User: Which surface of this cofilin from Phanerochaetaceae does the nanobody cover?

Target cofilin: MSSGVSVADECITVYQELMRRRHKYVVFGLNAQFTEIVVLKKSEEQDYEVFLKEFPPDQCRWAVYDLEYSTDDGGKRNKVVFVYWSPGNSSVKQRMVYSASSNTFKARLGVALEVQGNDEDDLEFVNGESPCLPTYDKI

Starting nanobody: QVQLQESGGGLVQAGGSLRLSCAVSGITISKNNMYWYRQAPGKQRELVAIIMPSGSPLYADSAKGRFTISRDNTKNTVYLQMDNLKPEDTAVYYCNATADDEEYWGQGTQVTVSS

The predicted pose of the binder on its target:
């Protein structure tokens, strides 16, 4: 597994701000030279449909989203979801570099739950569909 | 000025090996992604391999297991070792980099693999 590109310090800082509920979601991508992962956007917007618009059909992206949900036991819970967006219309270069960098990036952030999206349908799980892994339904 | 100069191409029998070199001036190869592309006659140019600033390589599916990208940072030179060559590897091979919103290409070196 290659180590991928470097991760800008701001990515770590902004992720920690999200963990403290200072952001609803953060979008990341590569700089213009494809040498470093950088923050592209941070947002307080609560509407999941606005978040879905951050994923263009011809560009790769990463994101973290602070998902709030209710459980049958009466609690409200939060779960941070890491999104790796890798659409088929993106260039081979983009997909190769993003794919190679994803594991290192996840490790630097410390995320546990990942969703990979190749088209819009892959990201619909939050709109009432079960999580990709059954164990998340019990949280 | 940024210059990329490929060399090492030639005619080789199937199953053989070649090592391509890309001598680079004007940019530092250890601070940029460096790329090898190839273009066969009548085909679109396709990505073959990347070497990232960390030194980590990435390969297209057509190159995995047969090609090795490497570099010598003291000579500012990138290499592509090509082993077990096949006739379908016949193409012009290009070195490529992007720096400061500008894309740079070498003039290419011809690789011809005979059956």
């Amino acid at each position: 597994m290659s180590s991928g590109v470097s991760v800008a310090d701001e990515c770590i800082t902004v992720y920690q701000e999200l963990m403290r509920r200072r952001h609803k979601y953060v979008v990341f991508g590569l700089n213009a030279q494809f040498t470093e992962i950088v923050v592209l956007k941070k947002s307080e917007e609560q509407d999941y449909e606005v978040f879905l618009k951050e994923f263009p059909p011809d560009q790769c992206r990463w994101a973290v989203y602070d998902l709030e949900y209710s459980t049958d036991d009466g609690g409200k819970r939060n779960k941070v979801v890491f999104v790796y967006w890798s659409p088929g219309n993106s260039s081979v270069k983009q997909r190769m570099v993003y794919s190679a960098s994803s594991n290192t990036f996840k490790a630097r952030l410390g995320v546990a739950l990942e969703v990979q999206g190749n088209d819009e349908d892959d990201l619909e799980f939050v709109n009432g569909e079960s999580p990709c892994l059954p164990t998340y339904d019990k949280i | 000025q940024v210059q990329l100069q490929e060399s090492g191409g030639g005619l080789v029998q199937a199953g053989g090996s070649l090592r391509l070199s890309c001598a680079v001036s004007g940019i530092t190869i250890s601070k940029n992604n460096m790329y090898w592309y190839r273009q066969a006659p009548g085909k679109q140019r396709e990505l073959v391999a990347i070497i990232m600033p960390s030194g980590s390589p990435l390969y297209a599916d057509s190159a995995k297991g047969r090609f090795t990208i490497s570099r010598d940072n003291t000579k500012n030179t990138v290499y592509l070792q090509m082993d077990n060559l096949k006739p379908e590897d016949t193409a012009v091979y290009y070195c490529n980099a992007t720096a400061d919103d500008e894309e740079y290409w070498g003039q290419g070196t011809q690789v011809t693999v005979s059956s």

Model: It covers the target's N-terminal stretch around Gly4, a loop including Phe34 and Thr35, and a helical face bearing Lys93, Met96, Val97 and Ala100. Numbering is sequential along each chain, without an antibody scheme. All structures and binding effects here come from computer modelling, with nothing measured.

User: In the binder's CDR2, Met52 rests on target Gly4, and Ser56 grazes target Ser2 and Ser3. Say we make M52L/S56L: gain, loss or no real change?

Model: A predicted gain, so this mutant becomes the running best. Leu52 stays against Gly4, Leu56 brushes Ser3 and Gly4, and binder Asp101 gains a hydrogen bond to target Gln33. The leucines may fit the N-terminal stretch better, but the contacts change little and neither can be credited alone.

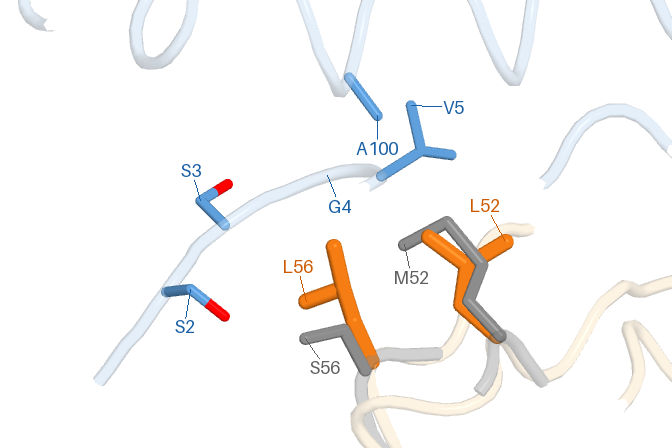
M52L/S56L near target Ser2, Ser3 and Gly4, with old side chains gray, new ones orange and target residues blue. In every panel, a dashed line is a polar contact in that particular model; the discussion ignores those that don't recur across predictions.

User: Binder Tyr35, in CDR1, lies against target Lys93. Is Y35Q deleterious?

Model: Yes, severely, in the prediction. Gln35 hardly reaches Lys93, and binder framework residue Leu47 loses contact with target Val92. The ring probably gives lysine's long hydrocarbon stem a broad surface that glutamine lacks.

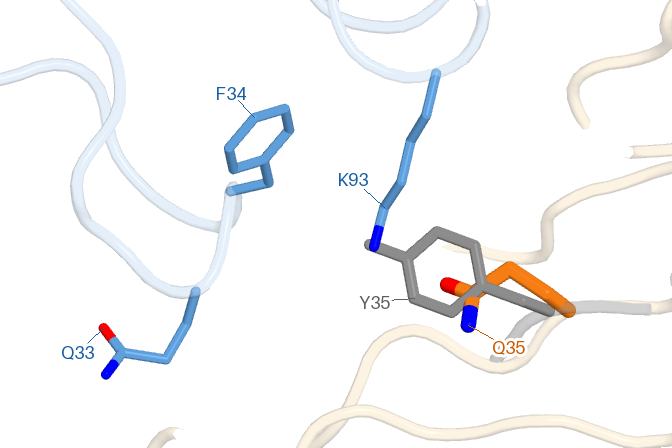
Y35Q with target Gln33, Phe34 and Lys93.

User: Which way does Y35N, replacing the same ring beside target Lys93, shift affinity?

Model: Predicted affinity drops sharply, and no reliable bound arrangement emerges. Asparagine is shorter than glutamine, so it presumably covers Lys93 no better.

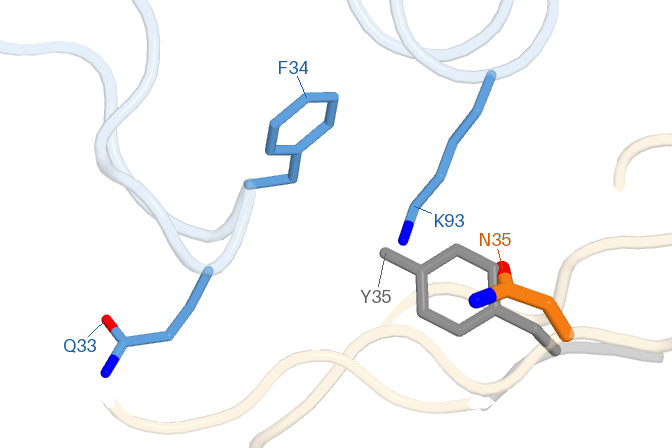
Y35N with target Gln33, Phe34 and Lys93.

User: Y35M/I50T changes that tyrosine along with binder Ile50, which sits against target Met96 from CDR2. Should it bind worse than the running best?

Model: Yes, it is expected to bind far worse, and its placement is uncertain. Methionine lacks the flat ring, and threonine offers Met96 less nonpolar surface. Either could be responsible.

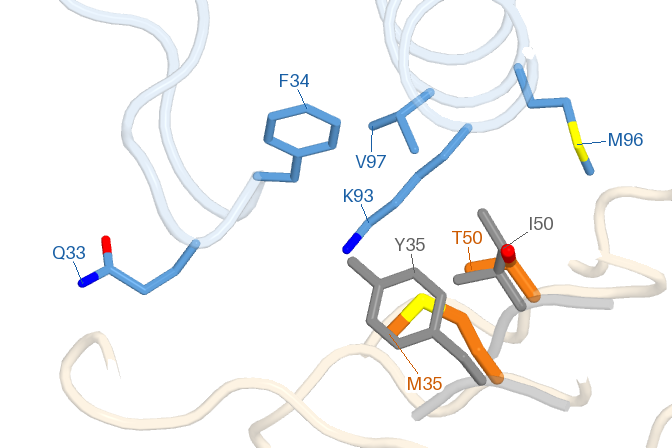
Y35M/I50T with target Phe34, Lys93, Met96 and Val97.

User: Binder Pro53 in CDR2 touches target Thr35, while binder Asp100 in CDR3 has no lasting contact. Is P53R/D100G a poorer binder?

Model: No, it is predicted to be better, and both mutations join the running best. Arg53 keeps the Thr35 contact and hydrogen-bonds to that residue's backbone and to target Ser6. The backbone of Gly100 bonds to target Gln33, and binder Leu52 now meets target Val97. Arginine's reach and glycine's flexibility may both help, though their effects are not separated.

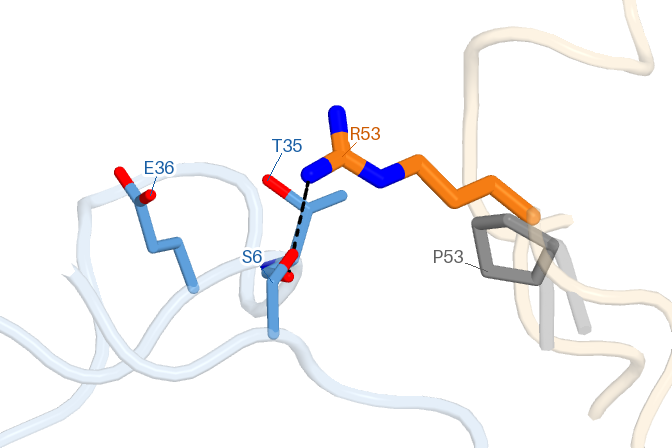
P53R with target Ser6, Thr35 and Glu36.

User: Binder Asn33 in CDR1 hydrogen-bonds to the backbone of target Gln33 and Phe34, and binder Ser54 in CDR2 touches target Gly4. Does N33W/S54N make the binder less sticky?

Model: Yes, much less sticky by prediction, with no dependable docking. Tryptophan probably cannot reproduce the small amide's bonds, and Asn54 may crowd the N-terminal stretch.

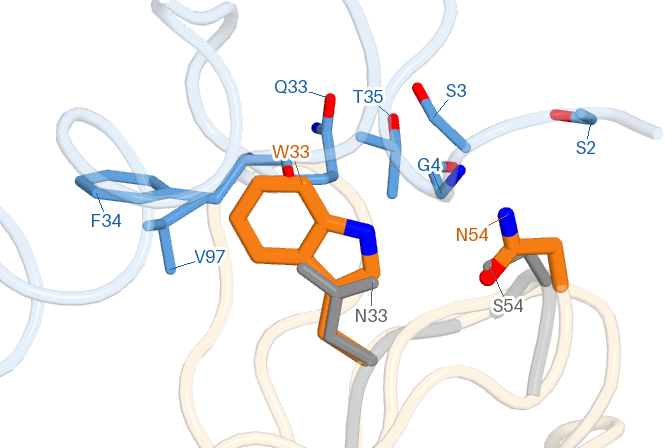
N33W/S54N overlaid on the earlier design's pose, with target Gly4, Gln33 and Phe34.

User: Y35E/G100S replaces the binder's ring against target Lys93 and its glycine bonded to target Gln33. Gain, loss or no real change?

Model: No real change is predicted, and the running best stands. Glu35 lies along Lys93 and forms a salt bridge with it. Ser100 only skims Gln33, and the binder's Leu47 and Leu52 lose target Val92 and Val97, respectively. Charge pairing may compensate for the missing ring, something the neutral replacements could not offer, though the second mutation blurs the comparison.

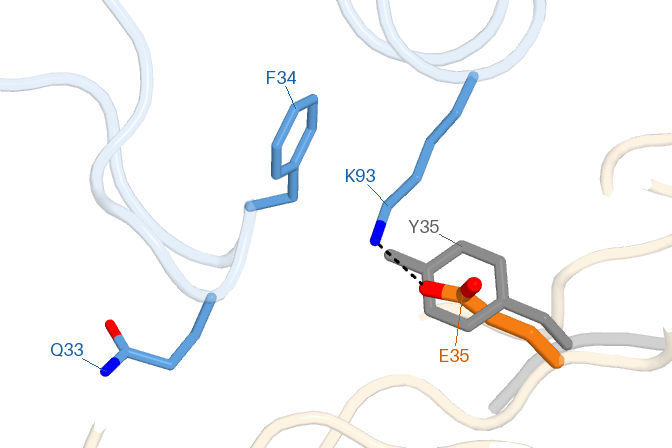
Y35E with target Gln33, Phe34 and Lys93.

User: Binder Leu56 now rests on target Gly4. Is L56I deleterious?

Model: No, it is computed to be neutral, so leucine stays. Ile56 settles against target Ser3 instead, and binder Leu52 loses target Val97. This position seems to accept either branched nonpolar shape.

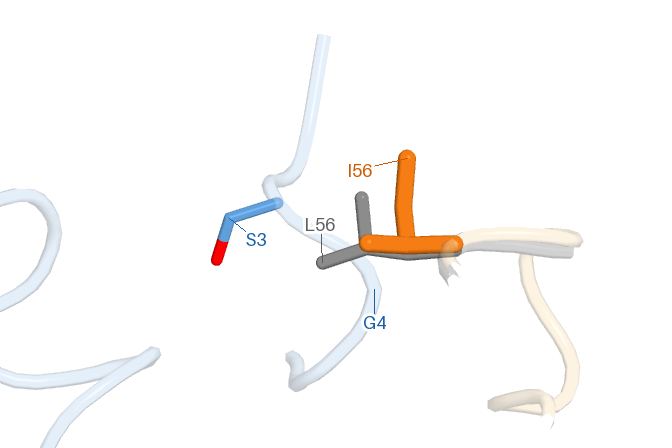
L56I with target Ser3 and Gly4.

User: Binder Asn33 bonds to the target's Gln33 and Phe34 backbone, and binder Arg53 to target Ser6 and Thr35. Which way does N33D/R53G move affinity?

Model: Steeply downward in the model, which finds no convincing complex. Aspartate lacks asparagine's hydrogen-bond donor, and glycine removes arginine's whole side chain, so two anchors may fail together.

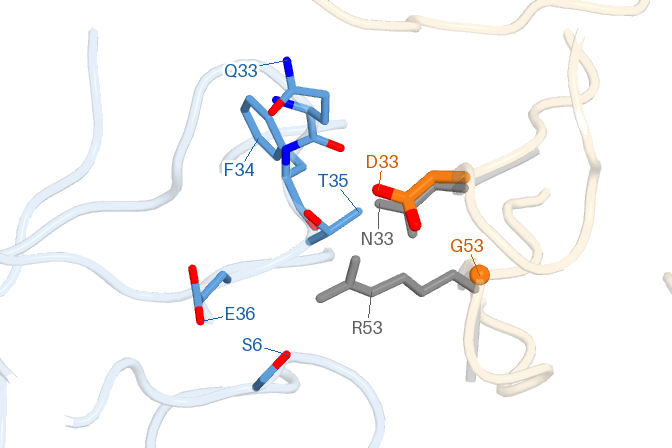
N33D/R53G superimposed on the earlier design's pose, with target Ser6, Gln33, Phe34 and Thr35.

User: Binder Leu58 in CDR2 nestles against target Met96, Val97 and Ala100. Should L58R bind worse than the running best?

Model: Yes, far worse, according to the prediction. Arg58 makes only glancing contact with Met96 and Ala100. The binder's Arg53 and Ser54 gain bonds to the target's N-terminal backbone, but its Asn33 loses the bond to target Gln33 and its Leu52 leaves target Gly4. A charged group probably suits this nonpolar helical patch poorly.

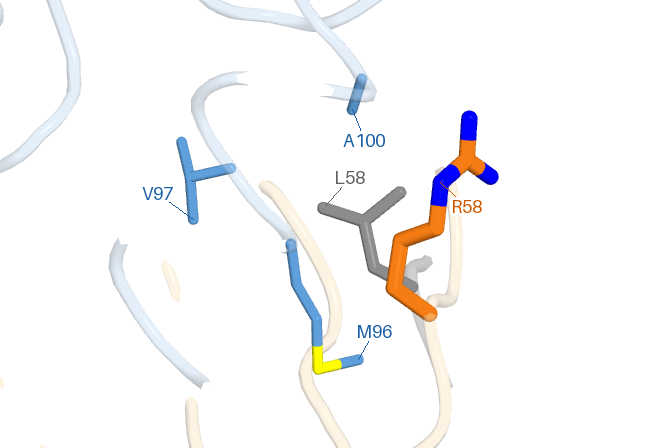
L58R with target Met96, Val97 and Ala100.

User: Binder Leu52 contacts target Gly4 and Val97. Is L52R a poorer binder?

Model: Yes, it is modelled as poorer. Arg52 keeps Gly4 and bonds to the backbone of target Ser3, but gives up Val97, while binder Asn33 loses its bond to target Gln33. The new hydrogen bond apparently does not repay those losses.

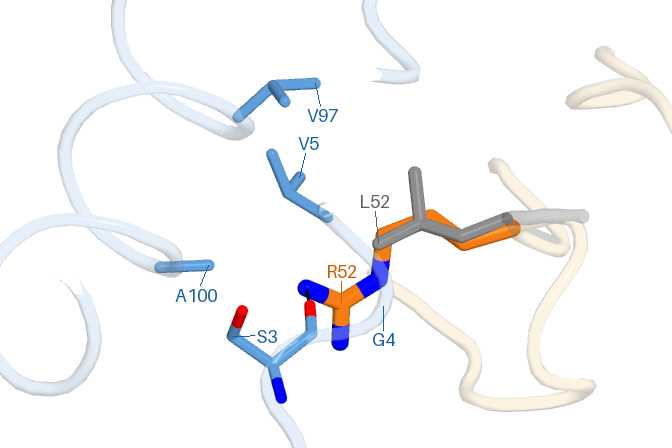
L52R with target Ser3, Gly4 and Val97.

User: Binder Ser54 sits against target Gly4. With S54G, does the binder become less sticky?

Model: No, it is predicted to be stickier, and becomes the running best. Gly54 makes backbone-to-backbone hydrogen bonds with target Ser2 and Ser3. Binder Arg53 adds contact and a hydrogen bond with Gly4, binder Leu52 moves from Gly4 to Ser3, and binder Leu58 loses target Val97. Removing the side chain likely lets the two backbones approach and pair.

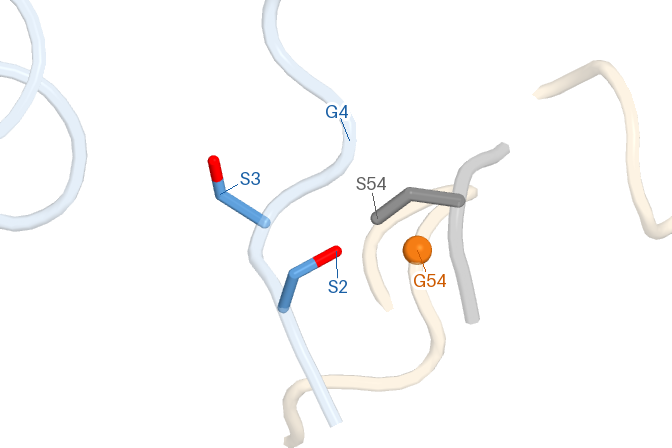
S54G with target Ser2, Ser3 and Gly4.

User: Binder Gly55 now pairs with target Ser2 through its backbone, and binder Asn33 still holds the target's Gln33 and Phe34. Is N33D/G55Y a gain, a loss or no real change?

Model: A large predicted loss, with no trustworthy binding geometry. Tyrosine may disrupt the close backbone pairing, but N33D also appeared in an earlier mutant that fared badly and might account for the loss itself.

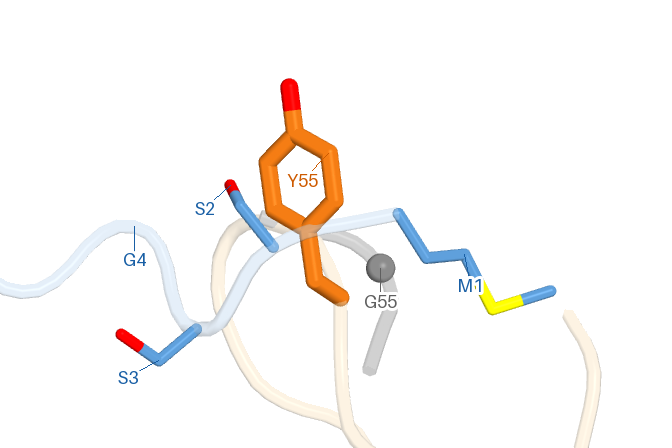
G55Y laid over the earlier design's pose, with target Met1, Ser2, Ser3 and Gly4.

User: Binder Leu52 touches target Ser3 and Val97, and binder Arg53 bonds to target Gly4, Ser6 and Thr35. Is L52A/R53Y deleterious?

Model: Yes, strongly so in the model, which cannot place the binder with confidence. Alanine is probably too short to span its two neighbours, and tyrosine cannot supply arginine's several hydrogen bonds. Their separate costs are unknown.

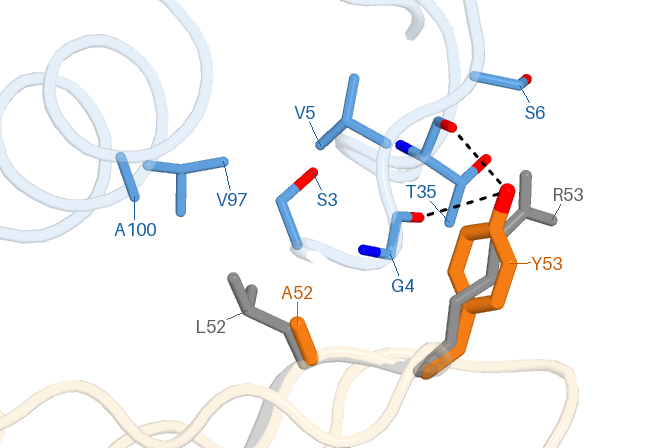
L52A/R53Y with target Ser3, Gly4, Ser6, Thr35 and Val97.

User: R53Q/G100I changes that same arginine, bonded to target Gly4, Ser6 and Thr35, and the binder glycine bonded to target Gln33. Which way does affinity go?

Model: Downward, as computed, so the running best is kept. Gln53 touches Thr35 without the hydrogen bonds, and Ile100 scarcely meets Gln33. Binder Gly54 and Gly55 lose their bonds to target Ser2, while binder Leu52 returns from Ser3 to Gly4 and binder Leu58 regains target Val97. Glutamine may be too short to hold the N-terminal stretch, though isoleucine could share the blame.

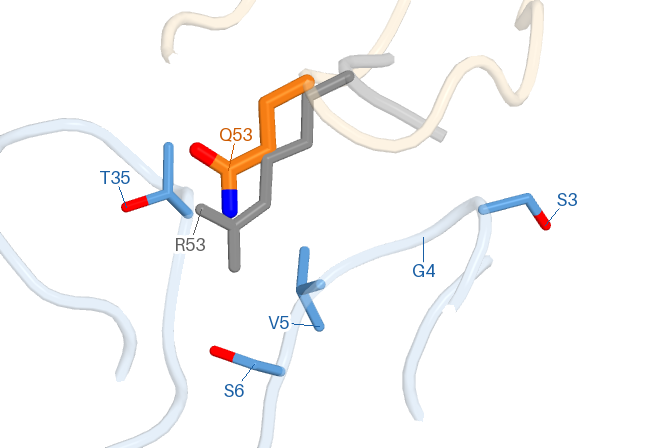
R53Q with target Gly4, Ser6 and Thr35.

User: Which design is best overall?

Model: The one carrying M52L/P53R/S54G/S56L/D100G. It is predicted to bind far better than the starting nanobody, with a confidently modelled interface.

Final nanobody: QVQLQESGGGLVQAGGSLRLSCAVSGITISKNNMYWYRQAPGKQRELVAIILRGGLPLYADSAKGRFTISRDNTKNTVYLQMDNLKPEDTAVYYCNATAGDEEYWGQGTQVTVSS

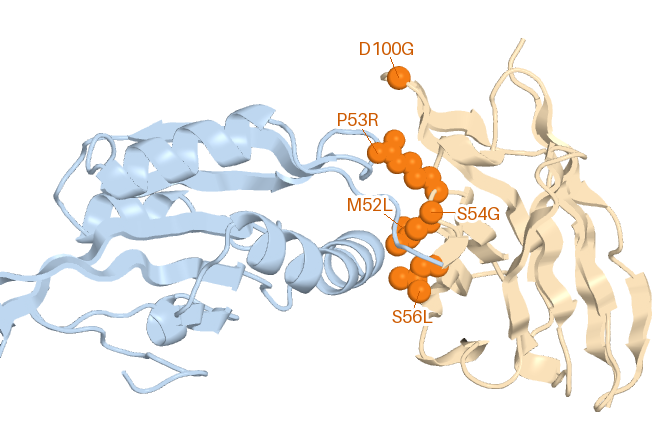
The whole final complex, with the target pale blue, the binder pale orange and side chains that differ from the start as orange spheres.

User: What does this target want from a binder?

Model: At the target's N-terminal stretch, the predictions favor close backbone pairing. Binder Gly54, Gly55 and Leu56 all bond to target Ser2, and isoleucine looked equivalent at 56 before Gly54 was introduced. Arginine at binder 53 links that stretch to target Thr35.

On the helix, they favor nonpolar side chains: binder Leu47, Ile50, Leu52 and Leu58 together cover target Val92, Met96, Val97 and Ala100. Target Lys93 suits tyrosine at binder 35, with glutamate a possible alternative. The loop around target Gln33 and Phe34 suits hydrogen bonds from binder Asn33 and the Gly100 backbone.

The predictions argue against arginine at binder 52 or 58 and neutral amides at 35. They also discourage replacing Asn33 or Arg53, or adding bulk at 54 or 55, though those warnings rest on paired mutations.